Substitutions in a minibinder against a Chloroflexota UspA domain-containing protein

An arginine stands just ahead of a short strand in the target, a UspA domain-containing protein from Chloroflexota, placing a positive charge beside a run of hydrophobic residues. The starting design, a 75-residue minibinder, lay along that strand. All structures and binding effects described here were predicted by computation, and none was measured.

Target sequence: MDISTALVAVRGDANDDEAVRLAGELLNSSKSTLYILYVIEMERGLPLDAEVGASTAKGEQVLKHMEDVAKRFKCKTEAHLLQARQAGGAVIQEAVEKKVEAIVISMPYIGQYAAYSIGETVPYVLKNAPCRVILCRGERPAPVTNERNR

Starting binder sequence: MLIIEILPDGDYYNIRVSGKKKLSDKAIKTLIDLIKKLLKNDPRKIRVWFYESIGSNPDKGYLIDEDGNVKEIKK

Predicted structure:
Amino acid sequence: MDISTALVAVRGDANDDEAVRLAGELLNSSKSTLYILYVIEMERGLPLDAEVGASTAKGEQVLKHMEDVAKRFKCKTEAHLLQARQAGGAVIQEAVEKKVEAIVISMPYIGQYAAYSIGETVPYVLKNAPCRVILCRGERPAPVTNERNR
Amino acid sequence: MLIIEILPDGDYYNIRVSGKKKLSDKAIKTLIDLIKKLLKNDPRKIRVWFYESIGSNPDKGYLIDEDGNVKEIKK
Repeated sequence: MDISTALVAVRGDANDDEAVRLAGELLNSSKSTLYILYVIEMERGLPLDAEVGASTAKGEQVLKHMEDVAKRFKCKTEAHLLQARQAGGAVIQEAVEKKVEAIVISMPYIGQYAAYSIGETVPYVLKNAPCRVILCRGERPAPVTNERNR
Repeated sequence: MLIIEILPDGDYYNIRVSGKKKLSDKAIKTLIDLIKKLLKNDPRKIRVWFYESIGSNPDKGYLIDEDGNVKEIKK
């Protein structure tokens, strides 16, 4: 696959690193751009531009980490934090605006595969994307075991 | 890593599924069920091609019609 522009939607899930790496491998060229998008879904009771400091801090932390993951690749990286009523709609709007050739999203670990809800974002993106969508799932991350109080 | 590539193509979704190792028949059935759920209530038909490993040729294909019936395709 020879593409020059891709968008990765992240939310801080353990598999998001793998999605960014996959996109970076697809785009490993200095003429390519990787967009990394974190969407804060705003409740209907709040103005769309309301200040949501804790959610913003989390999103910025996730995006900073994802930029670090992407720095090994030659592509330009642009990280954006957005507030929207629906994450899927924001992903599609950005994909259209940036004219991306692929949208990459990690699938969460769901244990008993059929037993958990998929949510609304991935199905919405699959049905509405103007380009191919790539879903990826890595291995379940190893537990963190080095805390002194444990 | 499991990779599912979904490309809309007119009246179809063309879907490619690949992983680092050969998928069992049980895993294939589970993934087909996931794809049906992800695209629930969409009128498009679905072609799904399974690849054993990175860089392999597709070995197994399935057609899922608008009613959810699954038929194996021979290339």

The binder's first strand paired with the target through backbone hydrogen bonds from L2, I4 and I6 to target R137, L135 and V133, respectively. Binder E5 and L7 met the arginine, R132. The binder's first helix rested against target I118, P123 and L126, and the loop after it reached target K127.

The first candidate combined I4->L and L38->V, and predicted binding was far weaker. Binder I4 had lain against target M107, and binder L38 against target I118, P123 and L126. The variant had no reliable placement on the target. Altered branching on the strand or shorter reach from the helix could have been responsible. The starting design remained the best design so far.

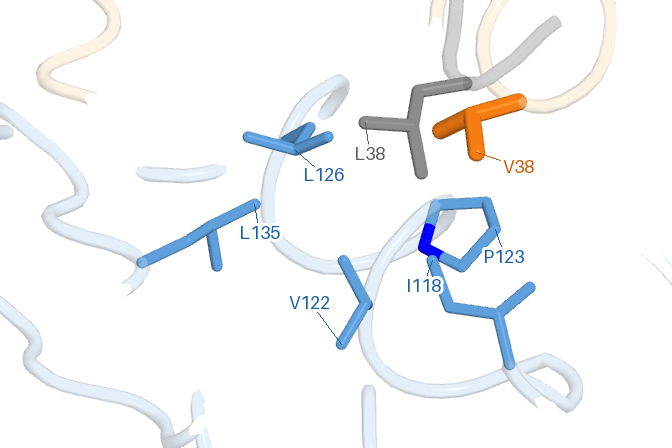
Binder L38->V is shown near target I118, P123 and L126, with the old side chain gray, the new one orange and target residues blue. Each close-up shows one of several predicted models, with close polar atoms joined by dashes; only those that persist from model to model count as bonds in the text.

With I4->V, I6->V, L38->M and L39->F, predicted affinity was about the same. Binder V6 lost the side-chain contact with target L135, while V4 and M38 each picked it up. Binder F39 kept target L126 and added K127. The hydrophobic contacts seem to have been redistributed without net benefit, and these substitutions were not kept.

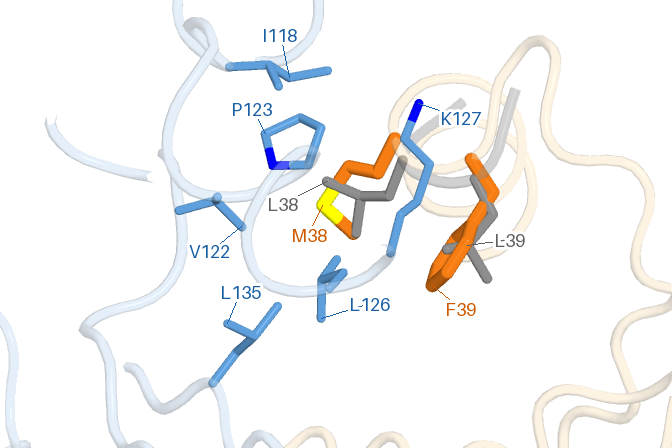
Binder L38->M and L39->F appear with target I118, P123, L126, K127 and L135.

S18->I left predicted binding essentially unchanged. Neither serine nor isoleucine at this position in the binder's second strand made steady contact with the target, so the added hydrophobic bulk apparently had nothing there to engage. Serine stayed.

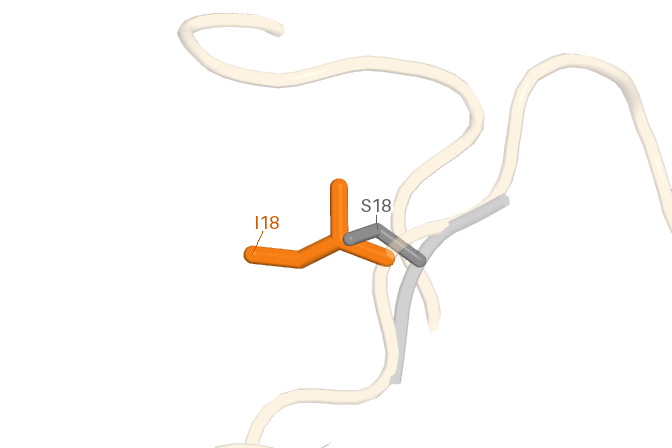
Binder S18->I is shown with no target residue near enough to draw.

The L7->A candidate was expected to be a far weaker binder. The leucine, on the first strand, had rested against target R132, and with alanine no dependable complex emerged. Arginine has a hydrocarbon stem beneath its charged tip, and a methyl group was probably too short to cover it.

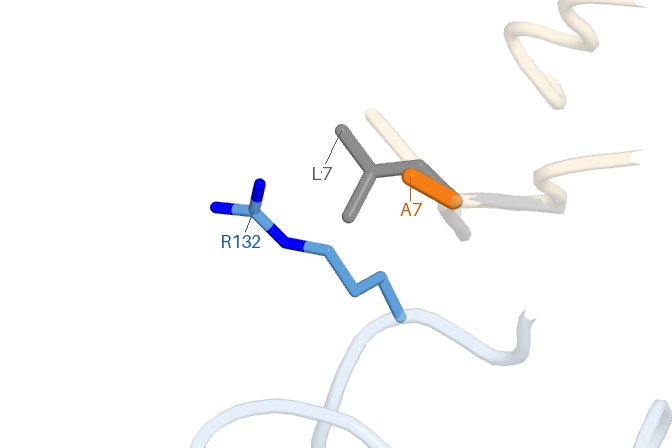
Binder L7->A is drawn beside target R132.

After I4->Q, predicted affinity was much lower. Binder I4 had touched target M107 while its backbone bonded to target L135, but the glutamine variant could not be placed with confidence. Glutamine can make the same backbone bond, so the likely cost was putting a polar amide into hydrophobic surroundings.

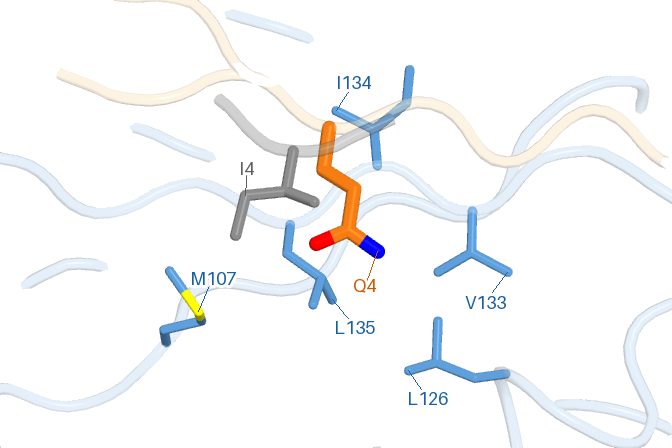
Binder I4->Q, laid onto the earlier design's pose, is shown near target M107, L126 and L135.

A candidate carrying M1->W, L2->W, Y13->P and R44->K had far weaker predicted binding. Binder M1 had nestled against target L22, C136 and G138, with L2 paired to target R137. Binder Y13 had grazed target L126 and K127, and R44 had bonded to the latter's backbone. The variant's position was uncertain. Bulky rings at the chain's start, a proline in the second strand and a shorter loop side chain were all plausible causes.

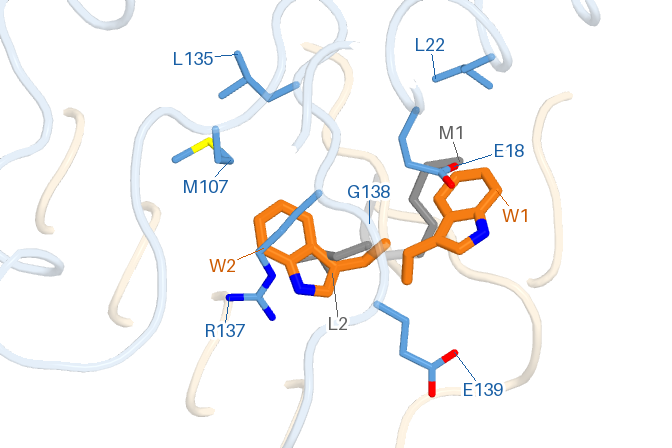
Binder M1->W and L2->W appear among target E18, L22, M107, R137 and G138.

E5->K lowered predicted affinity sharply. The glutamate on the binder's first strand had formed a salt bridge with target R132, and the lysine variant found no convincing fit. Replacing an attractive pair with neighbouring positive charges is the natural explanation.

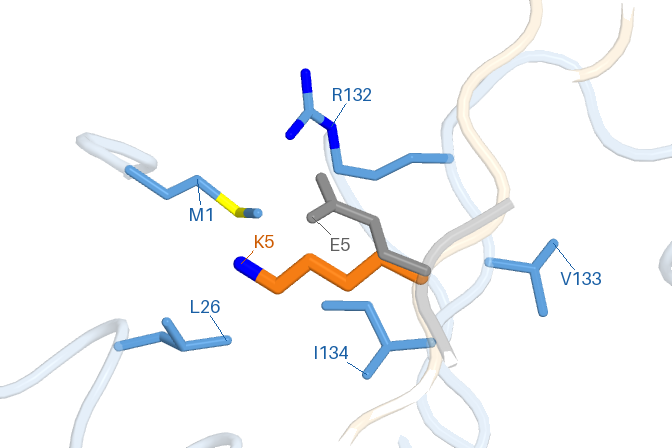
Binder E5->K, overlaid on the earlier design's pose, is shown with target M1, R132 and I134.

Pairing L31->G with D42->E made predicted binding much weaker. Binder L31 had no steady target contact, and D42 had only brushed target K127, so the contacts do not explain why a credible complex was lost. Glycine may have destabilized the first helix, though it was not tried alone.

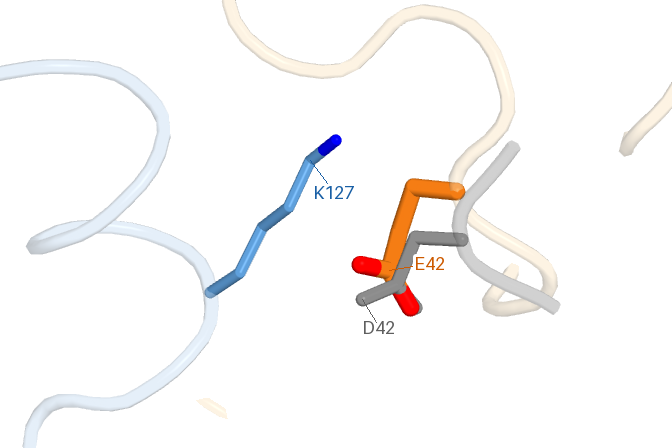
Binder D42->E is drawn next to target K127.

With I6->M, the design was expected to be a much weaker binder. Binder I6 had sat against target L126 and L135 while bonding to the V133 backbone, and methionine left the binding arrangement unresolved. This position may need a compact, beta-branched residue, a shape that also favors strands.

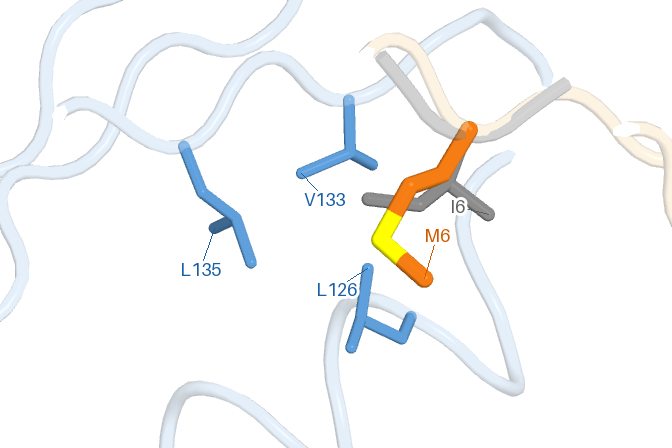
Binder I6->M appears with target L126, V133 and L135.

Predicted affinity was lower for I4->V together with L39->I. Binder V4 preserved the isoleucine's contacts, but I39 only skimmed target L126, where leucine had packed, and binder L38 lost target I118. New contacts from binder Y13 to the target L126 backbone and from binder L34 to target M107 evidently did not compensate. A poorer helix fit seems likely, although neither substitution was isolated.

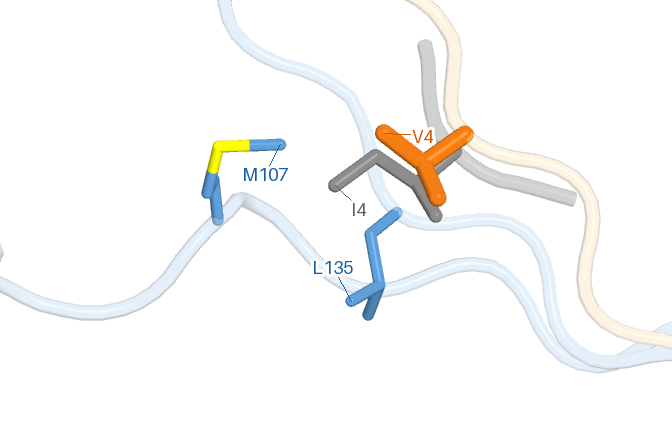
Binder I4->V is shown beside target M107 and L135.

E5->Q with L34->R gave far weaker predicted binding. Binder E5 had paired with target R132, and L34 on the first helix had leaned on target I118. No trustworthy placement remained. Neutralizing the acid, bringing a charge to a hydrophobic contact, or both could account for this.

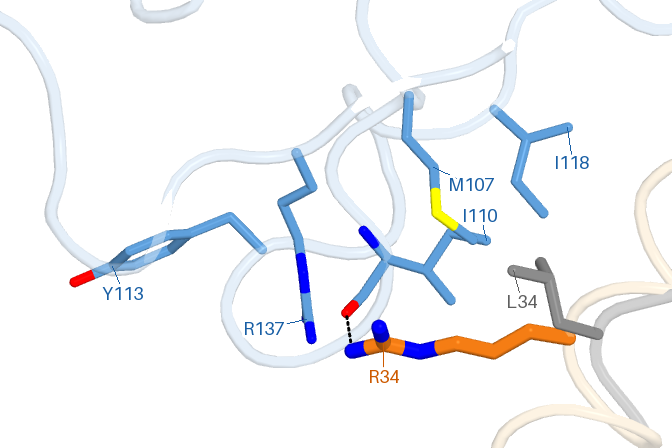
Binder L34->R is drawn among target M107, I110, Y113, I118 and R137.

For R44->Q, predicted affinity was far lower. This arginine in the binder's loop had donated a hydrogen bond to the backbone of target K127, and the variant had no well-defined bound position. Glutamine can also donate hydrogen bonds, but may have lacked the necessary reach or charge.

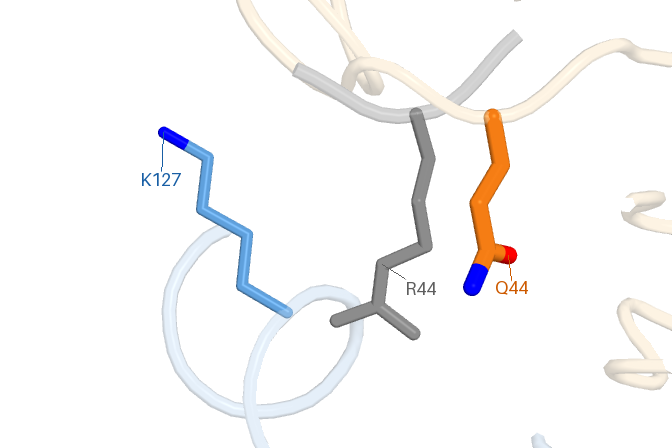
Binder R44->Q appears near target K127.

L7->F produced a candidate expected to be a far weaker binder. Where leucine had lain along target R132, phenylalanine gave no reliable complex. Since alanine also fared badly, the position appears to depend on size and shape as well as hydrophobicity.

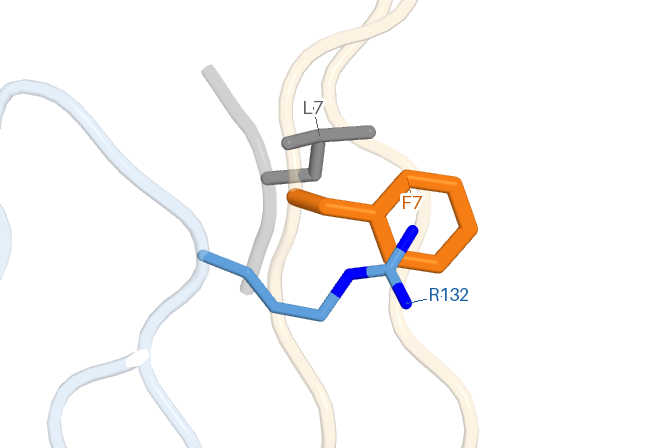
Binder L7->F is shown with target R132.

When M1->I, L2->F, L39->M and K40->E came together, predicted binding was much weaker. Binder M1 and L2 had met target L22 and C136 through G138, while binder L39 touched target L126 and K40 made a backbone hydrogen bond with target K127. The variant could not be positioned reliably, and with separate parts of the interface changed, no single cause can be assigned.

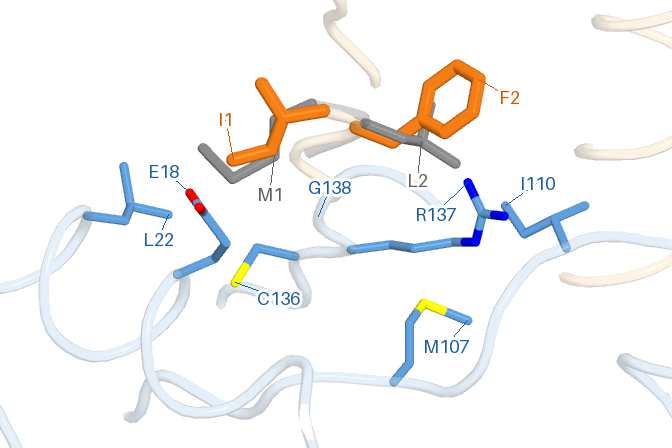
Binder M1->I and L2->F appear near target L22, M107, C136, R137 and G138.

I54->G made predicted binding stronger. Neither residue at this binder loop position had steady target contact, so the contacts offer no explanation. Glycine may have eased the loop's conformation. This candidate replaced the starting design as the best design so far.

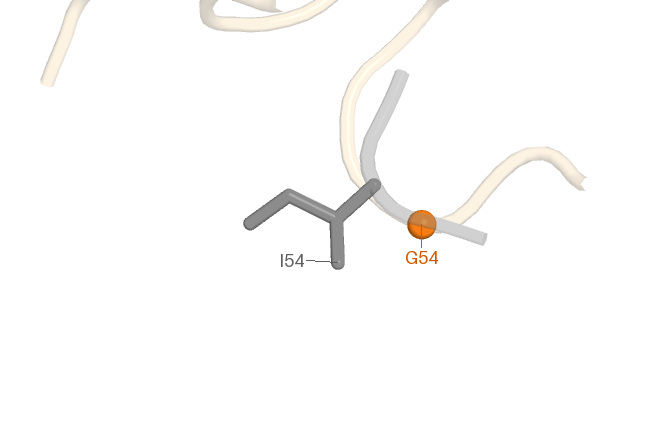
Binder I54->G is shown with no target residue within drawing range.

On that background, E5->H and L23->Y lowered predicted affinity. Binder H5 touched target M1 and I134 but gave up the salt bridge to R132, while binder loop position 23 made no steady contact before or after. Loss of the acid is the likelier cause, in keeping with the lysine and glutamine variants. Neither substitution was kept.

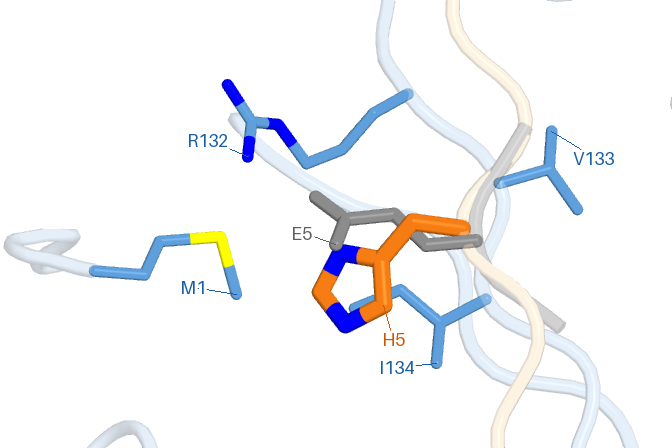
Binder E5->H is drawn with target M1, R132, V133 and I134.

The candidate adding I6->V and V48->L was expected to be a stronger binder. Binder V6 retained target L126 and the V133 backbone bond but lost L135, and binder D42 settled against target K127. L48, in the binder's third strand, had no steady target contact, like the valine before it, and may have adjusted internal packing. The credit cannot be divided, and both joined G54 in the best design so far.

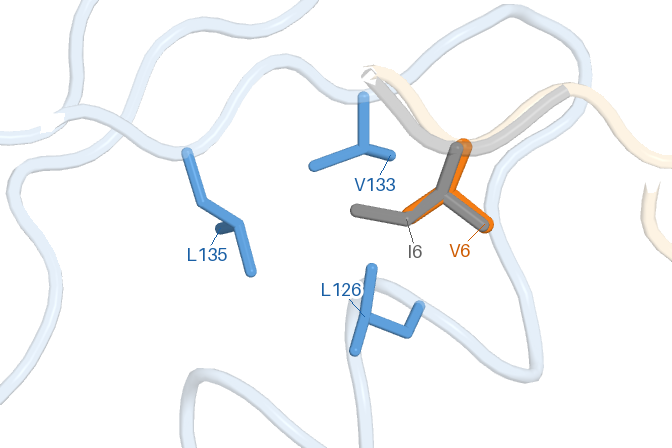
Binder I6->V appears beside target L126, V133 and L135.

With E5->D, G19->R, K26->E and K74->P, predicted affinity was higher. Binder D5 kept the packing and salt bridge with target R132. On the second strand, binder R19 formed a salt bridge to target E139 where glycine had made no steady contact, and binder P8 gained contact with target C131. Binder positions 26 and 74 still lacked steady target contacts. The added charge pair may have helped, but was not isolated. All four substitutions were carried forward.

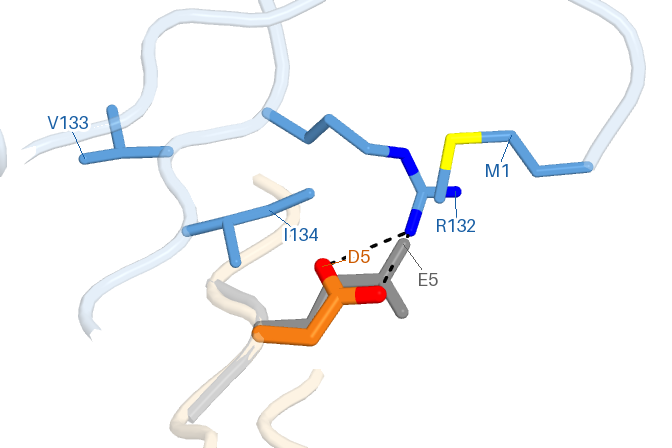
Binder E5->D is shown near target M1, R132, V133 and I134.

That candidate was the best overall, differing from the start by E5->D, I6->V, G19->R, K26->E, V48->L, I54->G and K74->P. Its predicted binding was far stronger than the starting design's, and its interface was modelled with confidence.

Final binder sequence: MLIIDVLPDGDYYNIRVSRKKKLSDEAIKTLIDLIKKLLKNDPRKIRLWFYESGGSNPDKGYLIDEDGNVKEIPK

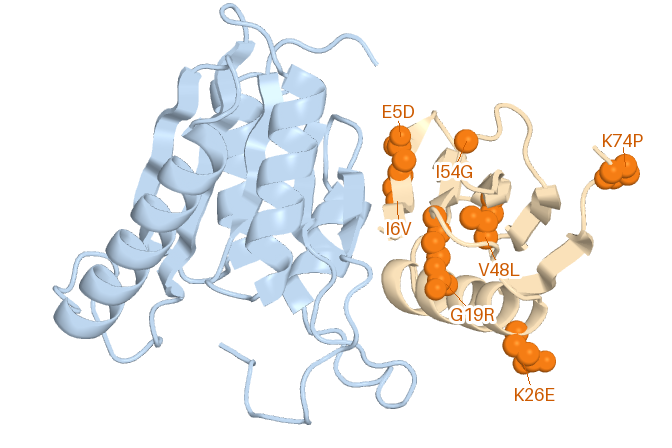
The whole final complex is shown with the target pale blue, the binder pale orange and the side chains that differ from the start as orange spheres.

The predictions favor a binder whose first strand pairs with target V133, L135 and R137. Along that binder strand they favor a hydrophobic residue such as isoleucine at position 4 against target M107, and valine or isoleucine at 6 against target L126. Target R132 is best served by an acid at binder position 5 and leucine at 7. On the binder's helix, the favored design keeps leucines at 34, 38 and 39 over the patch formed by target I118, P123 and L126, although methionine at 38 and phenylalanine at 39 were tolerated in one combination. The predictions also favor binder R44 at the target K127 backbone and glycine at binder position 54, with less certain support for binder R19 opposite target E139.

The clearest things to avoid in the binder, by these predictions, are glutamine at 4, lysine at 5, methionine at 6, alanine or phenylalanine at 7, and glutamine at 44. Aromatic residues at the chain's start, proline at 13, glycine at 31 and arginine at 34 are also suspect, though each was tried only alongside other substitutions.